A minibinder against a SAM-dependent methyltransferase

The target was a SAM-dependent methyltransferase from Betaproteobacteria.

Target sequence: MITTTIAELQSALRLLANDIAVSVPWDALHKWAGSNPLAVEHYAQLQGLWNEVWWEANRATPAPAVYLYHGSAKLTLVRESTLDDPPAVALQDLACISVPQ

Starting binder sequence: SKERRELERMLEDIFEEAVRKYGLSPEQQEALRRIQEKVLERALRSSDPREVVENFEGLLLYPGQ

Predicted structure:
Amino acid sequence: MITTTIAELQSALRLLANDIAVSVPWDALHKWAGSNPLAVEHYAQLQGLWNEVWWEANRATPAPAVYLYHGSAKLTLVRESTLDDPPAVALQDLACISVPQ
Amino acid sequence: SKERRELERMLEDIFEEAVRKYGLSPEQQEALRRIQEKVLERALRSSDPREVVENFEGLLLYPGQ
């Protein structure tokens, strides 16, 4: 059952906090953002949510880097790249572009 | 190398489109250049350099598509 758009995204991020990867459908991200298409500024908001979710369970450590894979149906988030081949675009890097003056 | 030059051309095209699409400020452009340098370096060490650049392109220009 979907309770809220932000709650669904937070639940996916909690899974990521206990695992190495999670995939979130673009449809869910569109609902969270309230827009279609998404824009680069939404990465800063996603980084903020990841920091909050990580802090809930891991107060002693900073949030680890998250890496992103673009798919046609979904965005895949990976905590730490351990694969030799993954494209290495960090959520932090995209969040830095999206910060307005 | 020829591979490096090809990747650089792809990244320059992506840069120009992002500036146009989002109306990036000079500070945002500088941040984008730094990220593209990381993407290029990673692509040159990857077994599939084009996939690295194409993944970046999708995230930057086509989120939700």

However plausible they seem, the structures and binding effects described here were all predicted, and none was measured.

The first trial put tyrosine in place of both Gly58 and Leu59, in the binder's third helix. The result was inferior by the score to the starting design, which remained the template, the best design so far and the basis for further changes. Leu59 had rested against the target's Leu68, His70, Val89 and Leu94. Tyr59 kept these neighbours, reached Tyr69 and Leu75 and added hydrogen bonds, while Tyr58 lay against the target's Trp26 and His70. However, the binder's Arg42 and Asn55 lost their hydrogen bonds to the target backbone, suggesting that the rings were accommodated at the expense of the surrounding fit.

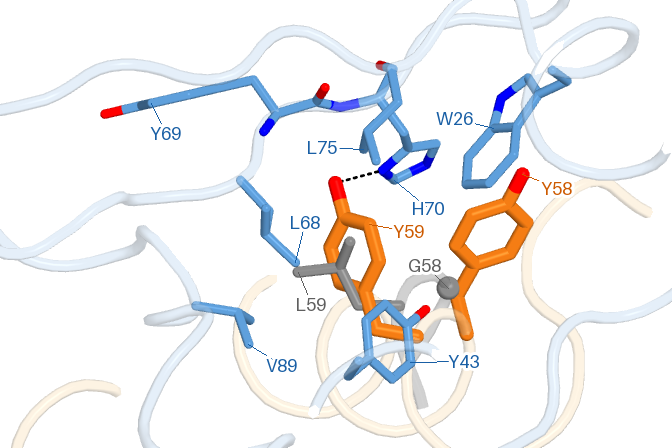
Tyrosine in place of binder Gly58 and Leu59, with old side chains in gray, new ones in orange and target residues, including Trp26, Leu68 and His70, in blue. Each close-up shows one of several predicted models, with close polar atoms joined by dashes; the description keeps to bonds found in a majority of the models.

The second trial placed glycine in place of Pro63, in the binder's tail. It was superior by the score and became the template. Proline had leaned on the target's Trp26 and Leu38, whereas glycine used its backbone to hydrogen-bond with the target's His30 and the backbone of Leu38. Target His70 also gained bonds to the backbone of binder Gly58 and Gly64, while losing that to Tyr62. Glycine has the amide hydrogen and the flexibility that proline lacks, which probably let the tail settle against these polar groups.

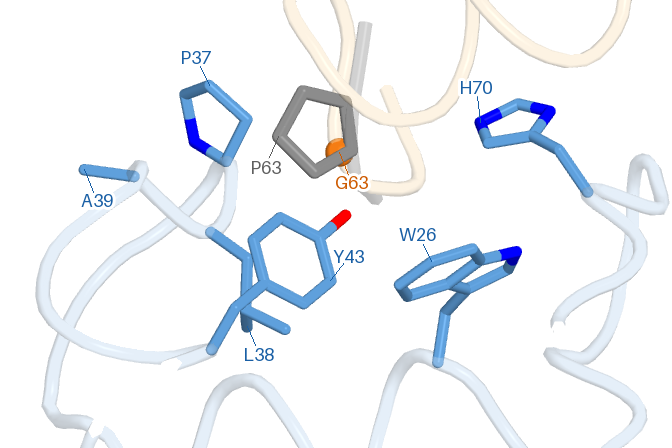
Glycine in place of binder Pro63, near target Trp26, Leu38 and His70.

The third trial combined phenylalanine in place of Tyr22, in the binder's first helix, with histidine in place of Asn55, in the third. By the score, the pair was inferior to the template. Phe22 still covered the target's Ala39 and Val40. Asn55 had hydrogen-bonded to the backbone of target Leu68 and His70, but histidine kept only the latter bond, and binder Gly58 and Gly64 lost their bonds to His70. This disturbance makes position 55 the likelier cause, though neither change was tested alone.

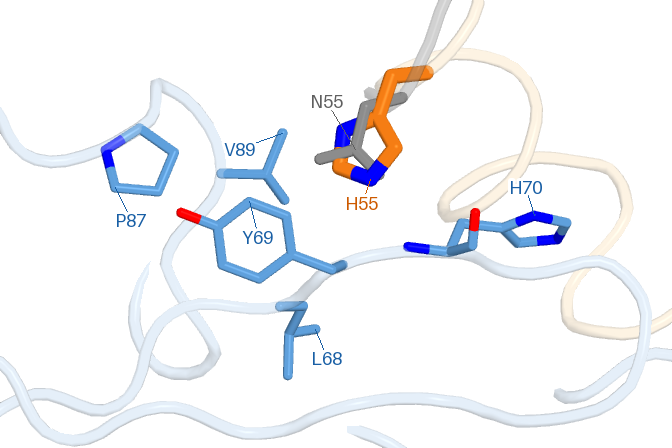
Histidine in place of binder Asn55, beside target Leu68, Tyr69 and His70.

Methionine in place of both Leu32, in the binder's second helix, and Leu59 made the fourth trial inferior by the score. Met32 lay against target Ile97, which the leucine had only grazed, and Met59 added the target's Trp26 and Leu75 to its neighbours. Only the contact between binder Arg42 and target Ala88 was lost, so the contacts do not readily explain the result. The cost of ordering flexible methionines may have contributed.

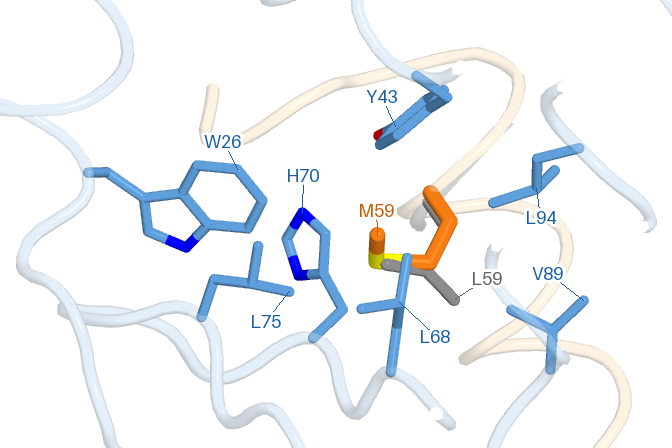
Methionine in place of binder Leu59, among target Trp26, Leu68, Leu75, Val89 and Leu94.

The fifth trial brought asparagine in place of Gln28 and isoleucine in place of Arg42, both in the binder's second helix. It was about level by the score, and the template stood. Asn28 preserved the hydrogen bond to the backbone of target Ile97 and added another to Gln101. Ile42 met target Pro87, where arginine had met Ala88. The new contacts seem to have been a roughly even exchange for the old.

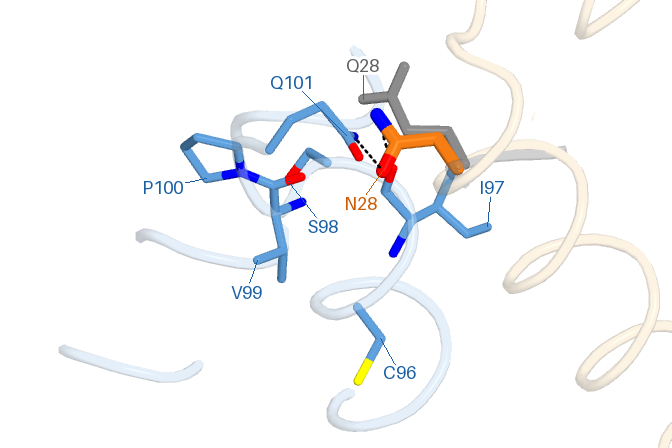
Asparagine in place of binder Gln28, with target residues Cys96 to Gln101.

In the sixth trial, lysine in place of Ala31, in the binder's second helix, left the score essentially unchanged and was not kept. Alanine had scarcely reached the target's Cys96 and Ile97, while the long lysine hydrogen-bonded to the backbone of Cys96 and Val99. Elsewhere, binder Tyr22 gained a bond to target Val40, and binder Gly58 lost its bond to target His70. A lysine amine is already well served by water, so its new bonds may have brought little net benefit.

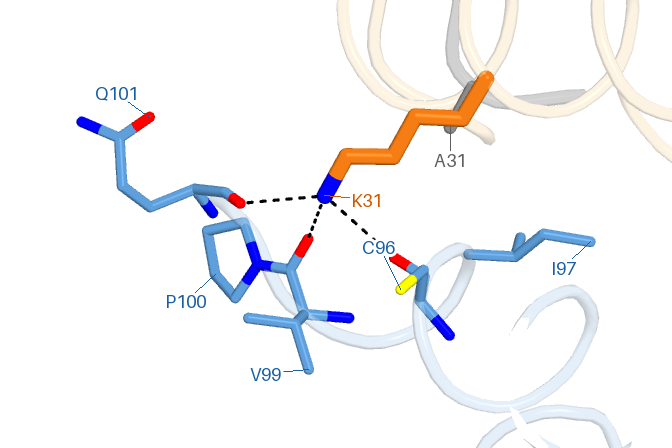
Lysine in place of binder Ala31, near target Cys96, Ile97 and Val99.

The seventh trial put tyrosine in place of Asn55 and arginine in place of Gly64 in the binder. The design was far inferior by the score. Asn55 had bonded to the target backbone at Leu68 and His70, and Gly64, in the tail, to His70. No reliable binding arrangement emerged for the variant, so its contacts could not be assigned. Crowding around target His70 by either large side chain is a reasonable guess.

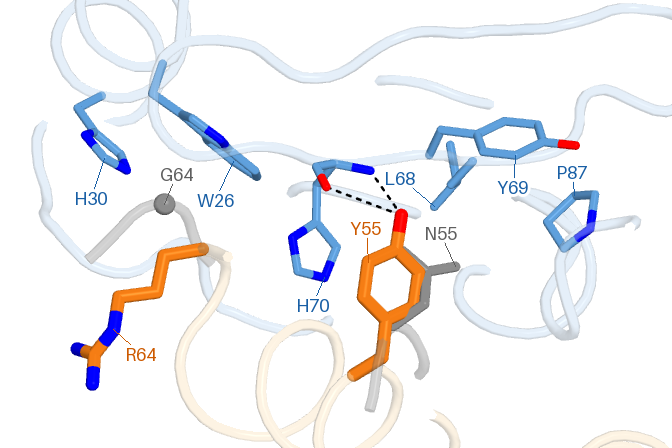
Tyrosine in place of binder Asn55 and arginine in place of Gly64, with target Trp26, His30, Leu68 and His70.

The eighth trial introduced arginine in place of both Glu51 and Gly58, in the binder's third helix. Superior by the score, this design became the template. Position 51 made no lasting contact with the target before or after. Gly58 had offered target His70 a backbone hydrogen bond, whereas Arg58 laid its side chain against that residue. Binder Tyr22 and Tyr62 also gained hydrogen bonds to target Val40 and His70, respectively. Arg58 is the more visible contributor, but a steadier helix or the shift toward positive charge could also have helped.

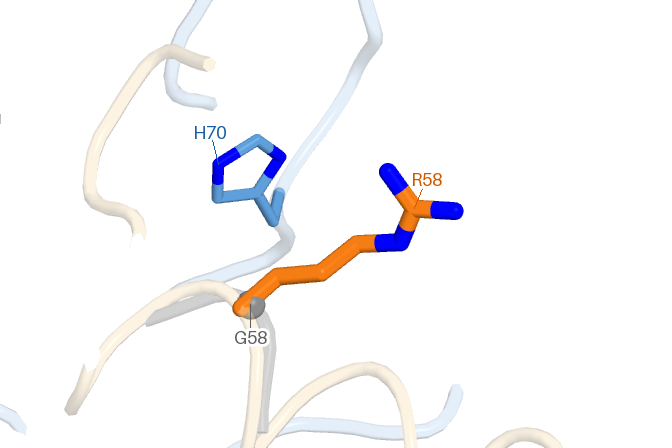
Arginine in place of binder Gly58, beside target His70.

With lysine in place of both Ala31 and Asp48, the binder of the ninth trial was comparable to the template by the score, and neither change was retained. Lys31 reached the backbone of target Cys96, but binder Gln28 lost a hydrogen bond it had by then formed with the backbone of target Ser98. Position 48, in the loop before the third helix, had no stable target contact with either charge.

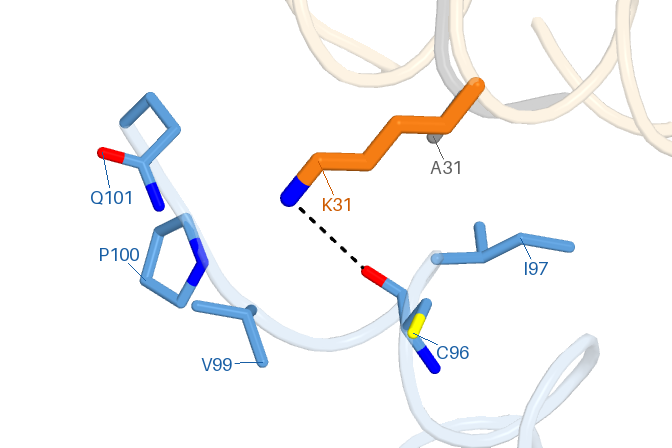
Lysine in place of binder Ala31, with target Cys96, Ile97 and Pro100.

The tenth trial paired arginine in place of Glu27, in the binder's second helix, with tyrosine in place of Gln65, at its C terminus. It proved greatly inferior by the score. Glu27 had only skimmed target Pro100, and Arg27 settled against Gln101. Tyr65 gave up the glutamine's contact with target Pro37 for glancing ones with Asn36 and His70, and binder Gln28 again lost its bond to target Ser98. These modest losses do not fully account for so large a decline.

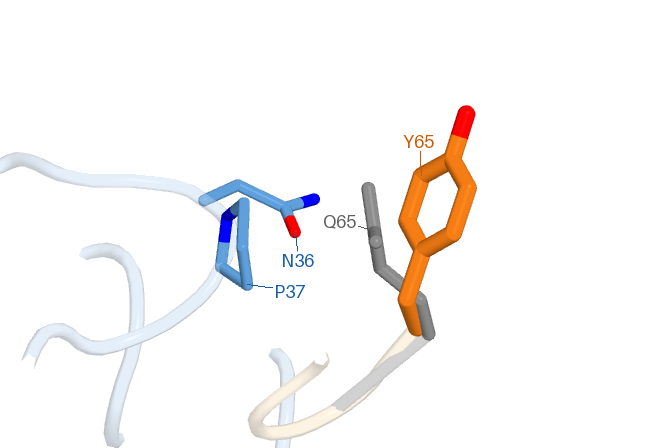
Tyrosine in place of binder Gln65, near target Asn36 and Pro37.

The eleventh trial returned to lysine in place of Ala31 alone, now on the template carrying Arg51 and Arg58. This time it was inferior by the score. Lys31 bonded to the backbone of target Cys96 and Val99, as in the sixth trial, but binder Tyr22 and Gln28 lost their bonds to target Val40 and Ser98. In every setting, the lysine's new bonds came with a loss elsewhere and no improvement.

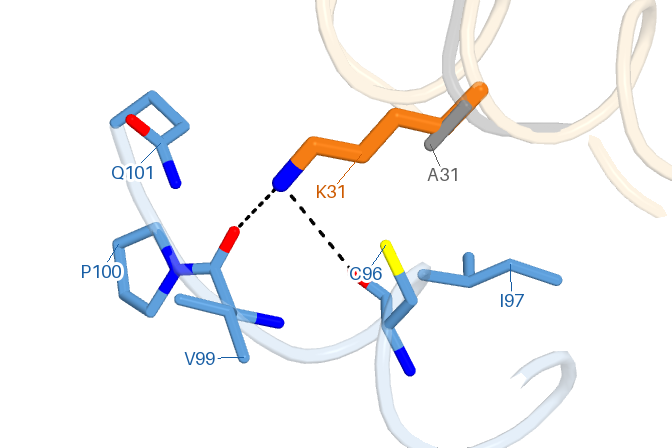
Lysine in place of binder Ala31, alongside target Cys96, Val99 and Pro100.

The twelfth trial set glycine in place of Glu27 and serine in place of Lys38, both in the binder's second helix, and the score marked it as inferior. Lys38 had formed a salt bridge with target Asp93, whereas the short serine found no regular partner. Gly27 hardly met the target, binder Gln28 let go of target Ser98 and Pro100, and binder Tyr22 lost its bond to target Val40. The missing charge pair and a helix loosened by glycine are both plausible causes.

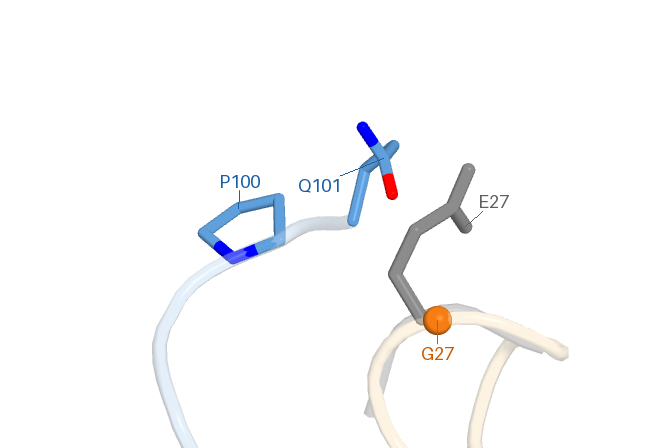
Glycine in place of binder Glu27, near target Pro100 and Gln101.

In the thirteenth trial the binder had glutamate in place of Arg58 and histidine in place of Leu59. It was inferior by a wide margin in the score. Arg58 had covered target His70, and Leu59 had occupied the largely nonpolar pocket beside it. The variant could not be placed on the target with any certainty. A polar ring probably suited that pocket poorly, although the charge reversal next door may have mattered too.

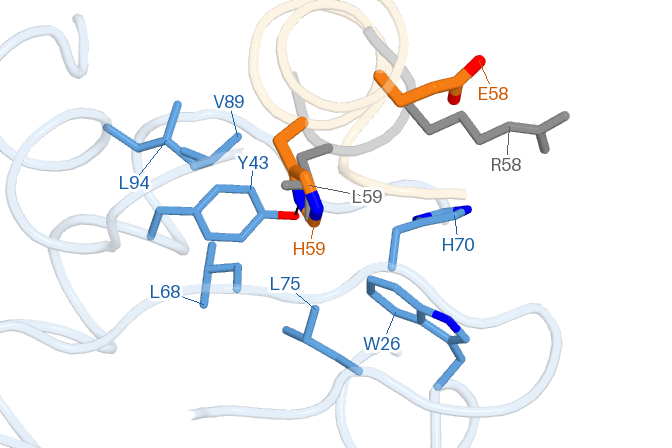
Glutamate in place of binder Arg58 and histidine in place of Leu59, with target Leu68, His70, Val89 and Leu94.

The fourteenth trial used phenylalanine in place of Leu24, in the loop after the binder's first helix, and leucine in place of Ile35, in the second helix. The pair was superior by the score and passed into the template. Leu24 had only brushed target Ile97, but the larger ring spanned Val40 and Ile97. Leu35 stayed against target Asp93 and relinquished Ile97, which the binder's Gln28, Ala31 and Leu32 now contacted. Fuller burial of this hydrophobic target residue is a likely explanation, though the credit cannot be divided between the changes.

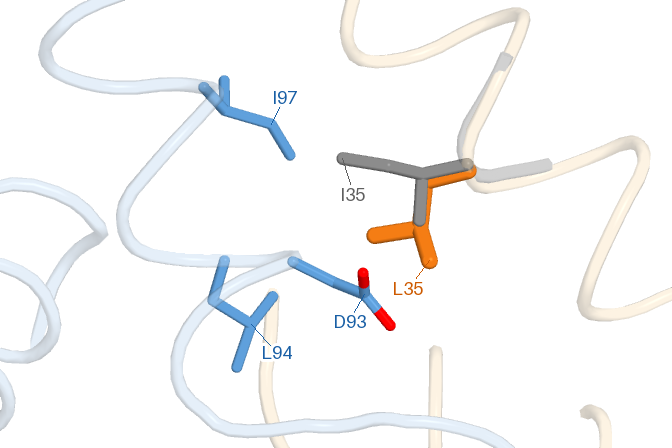
Leucine in place of binder Ile35, beside target Asp93, Leu94 and Ile97.

Phenylalanine in place of the binder's Leu32 was the sole change in the fifteenth trial, and it was far inferior by the score. Like leucine, the ring touched target Ile97, and binder Leu35 now did too. But binder Phe24 parted from target Val40, and binder Gln28 from target Ile97. The extra bulk apparently disrupted a cluster that was already well filled.

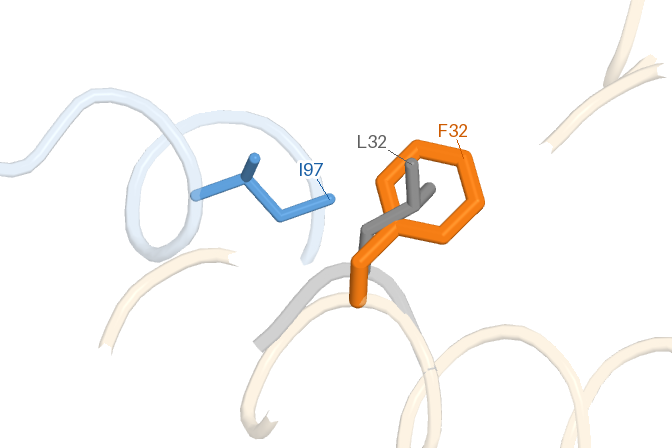
Phenylalanine in place of binder Leu32, next to target Ile97.

The sixteenth trial put leucine back in place of Phe24 and serine in place of Gly63 in the binder. This was inferior by the score, leaving the template as it was. Leu24 lost target Val40 and made only faint contact with Ile97, while binder Tyr22 lost its bond to Val40. Ser63 still bonded to the target's His30 and Leu38 and also touched Trp26, but binder Asn55 and Gln65 slipped away from target Tyr69 and Pro37. The outcome is consistent with a useful role for Phe24, although serine may have shared the blame.

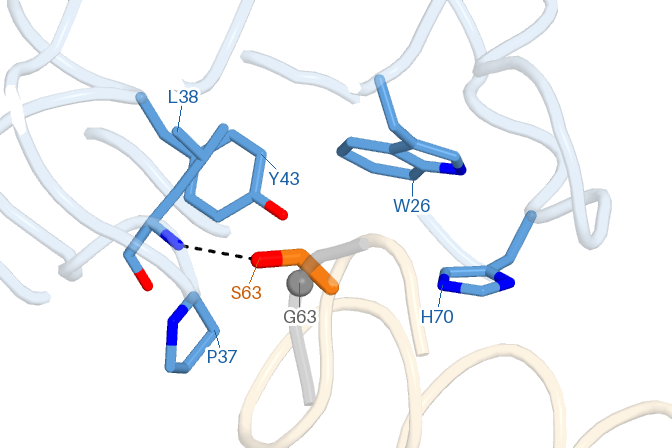
Serine in place of binder Gly63, near target Trp26, Pro37 and Leu38.

The best design overall was that of the fourteenth trial. It carried Phe24, Leu35, Arg51, Arg58 and Gly63, was far superior to the starting design by the score, and had a confidently predicted interface.

Final binder sequence: SKERRELERMLEDIFEEAVRKYGFSPEQQEALRRLQEKVLERALRSSDPRRVVENFERLLLYGGQ

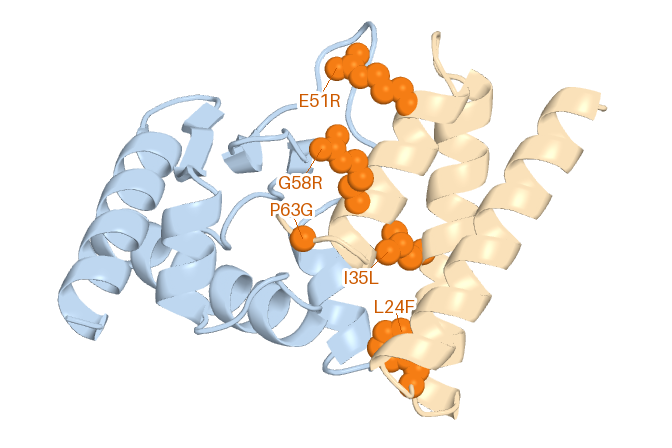
The whole final complex, with the target in pale blue, the binder in pale orange and the side chains that differ from the start as orange spheres.

The predictions favored a binder that fitted two hydrophobic regions without crowding them. Leucine at binder position 59 suited the pocket formed by the target's Leu68, His70, Val89 and Leu94. Tyrosine, methionine and histidine there all appeared in inferior designs, though always with a second change. Over the target's Ala39, Val40 and Ile97, the preferred arrangement had aromatic rings at binder positions 22 and 24, a small alanine at 31 and leucine at 32, with Leu35 alongside.

Around these regions, the favored polar contacts ran from binder Gln28 to the target backbone at Ile97 and Ser98, from binder Lys38 to target Asp93, and from binder Asn55 and Arg58 to the target segment around His70. In the binder's tail, glycines at 63 and 64 supplied backbone hydrogen bonds. The clearest lessons, from changes made singly, were to prefer glycine to proline at 63, to avoid phenylalanine at 32 and to expect no gain from lysine at 31. The paired changes also cautioned against rings at 55, large residues at 64 and 65, and removal of the lysine at 38. Added contacts were generally not favored when they displaced the hydrogen bonds and packing already in place.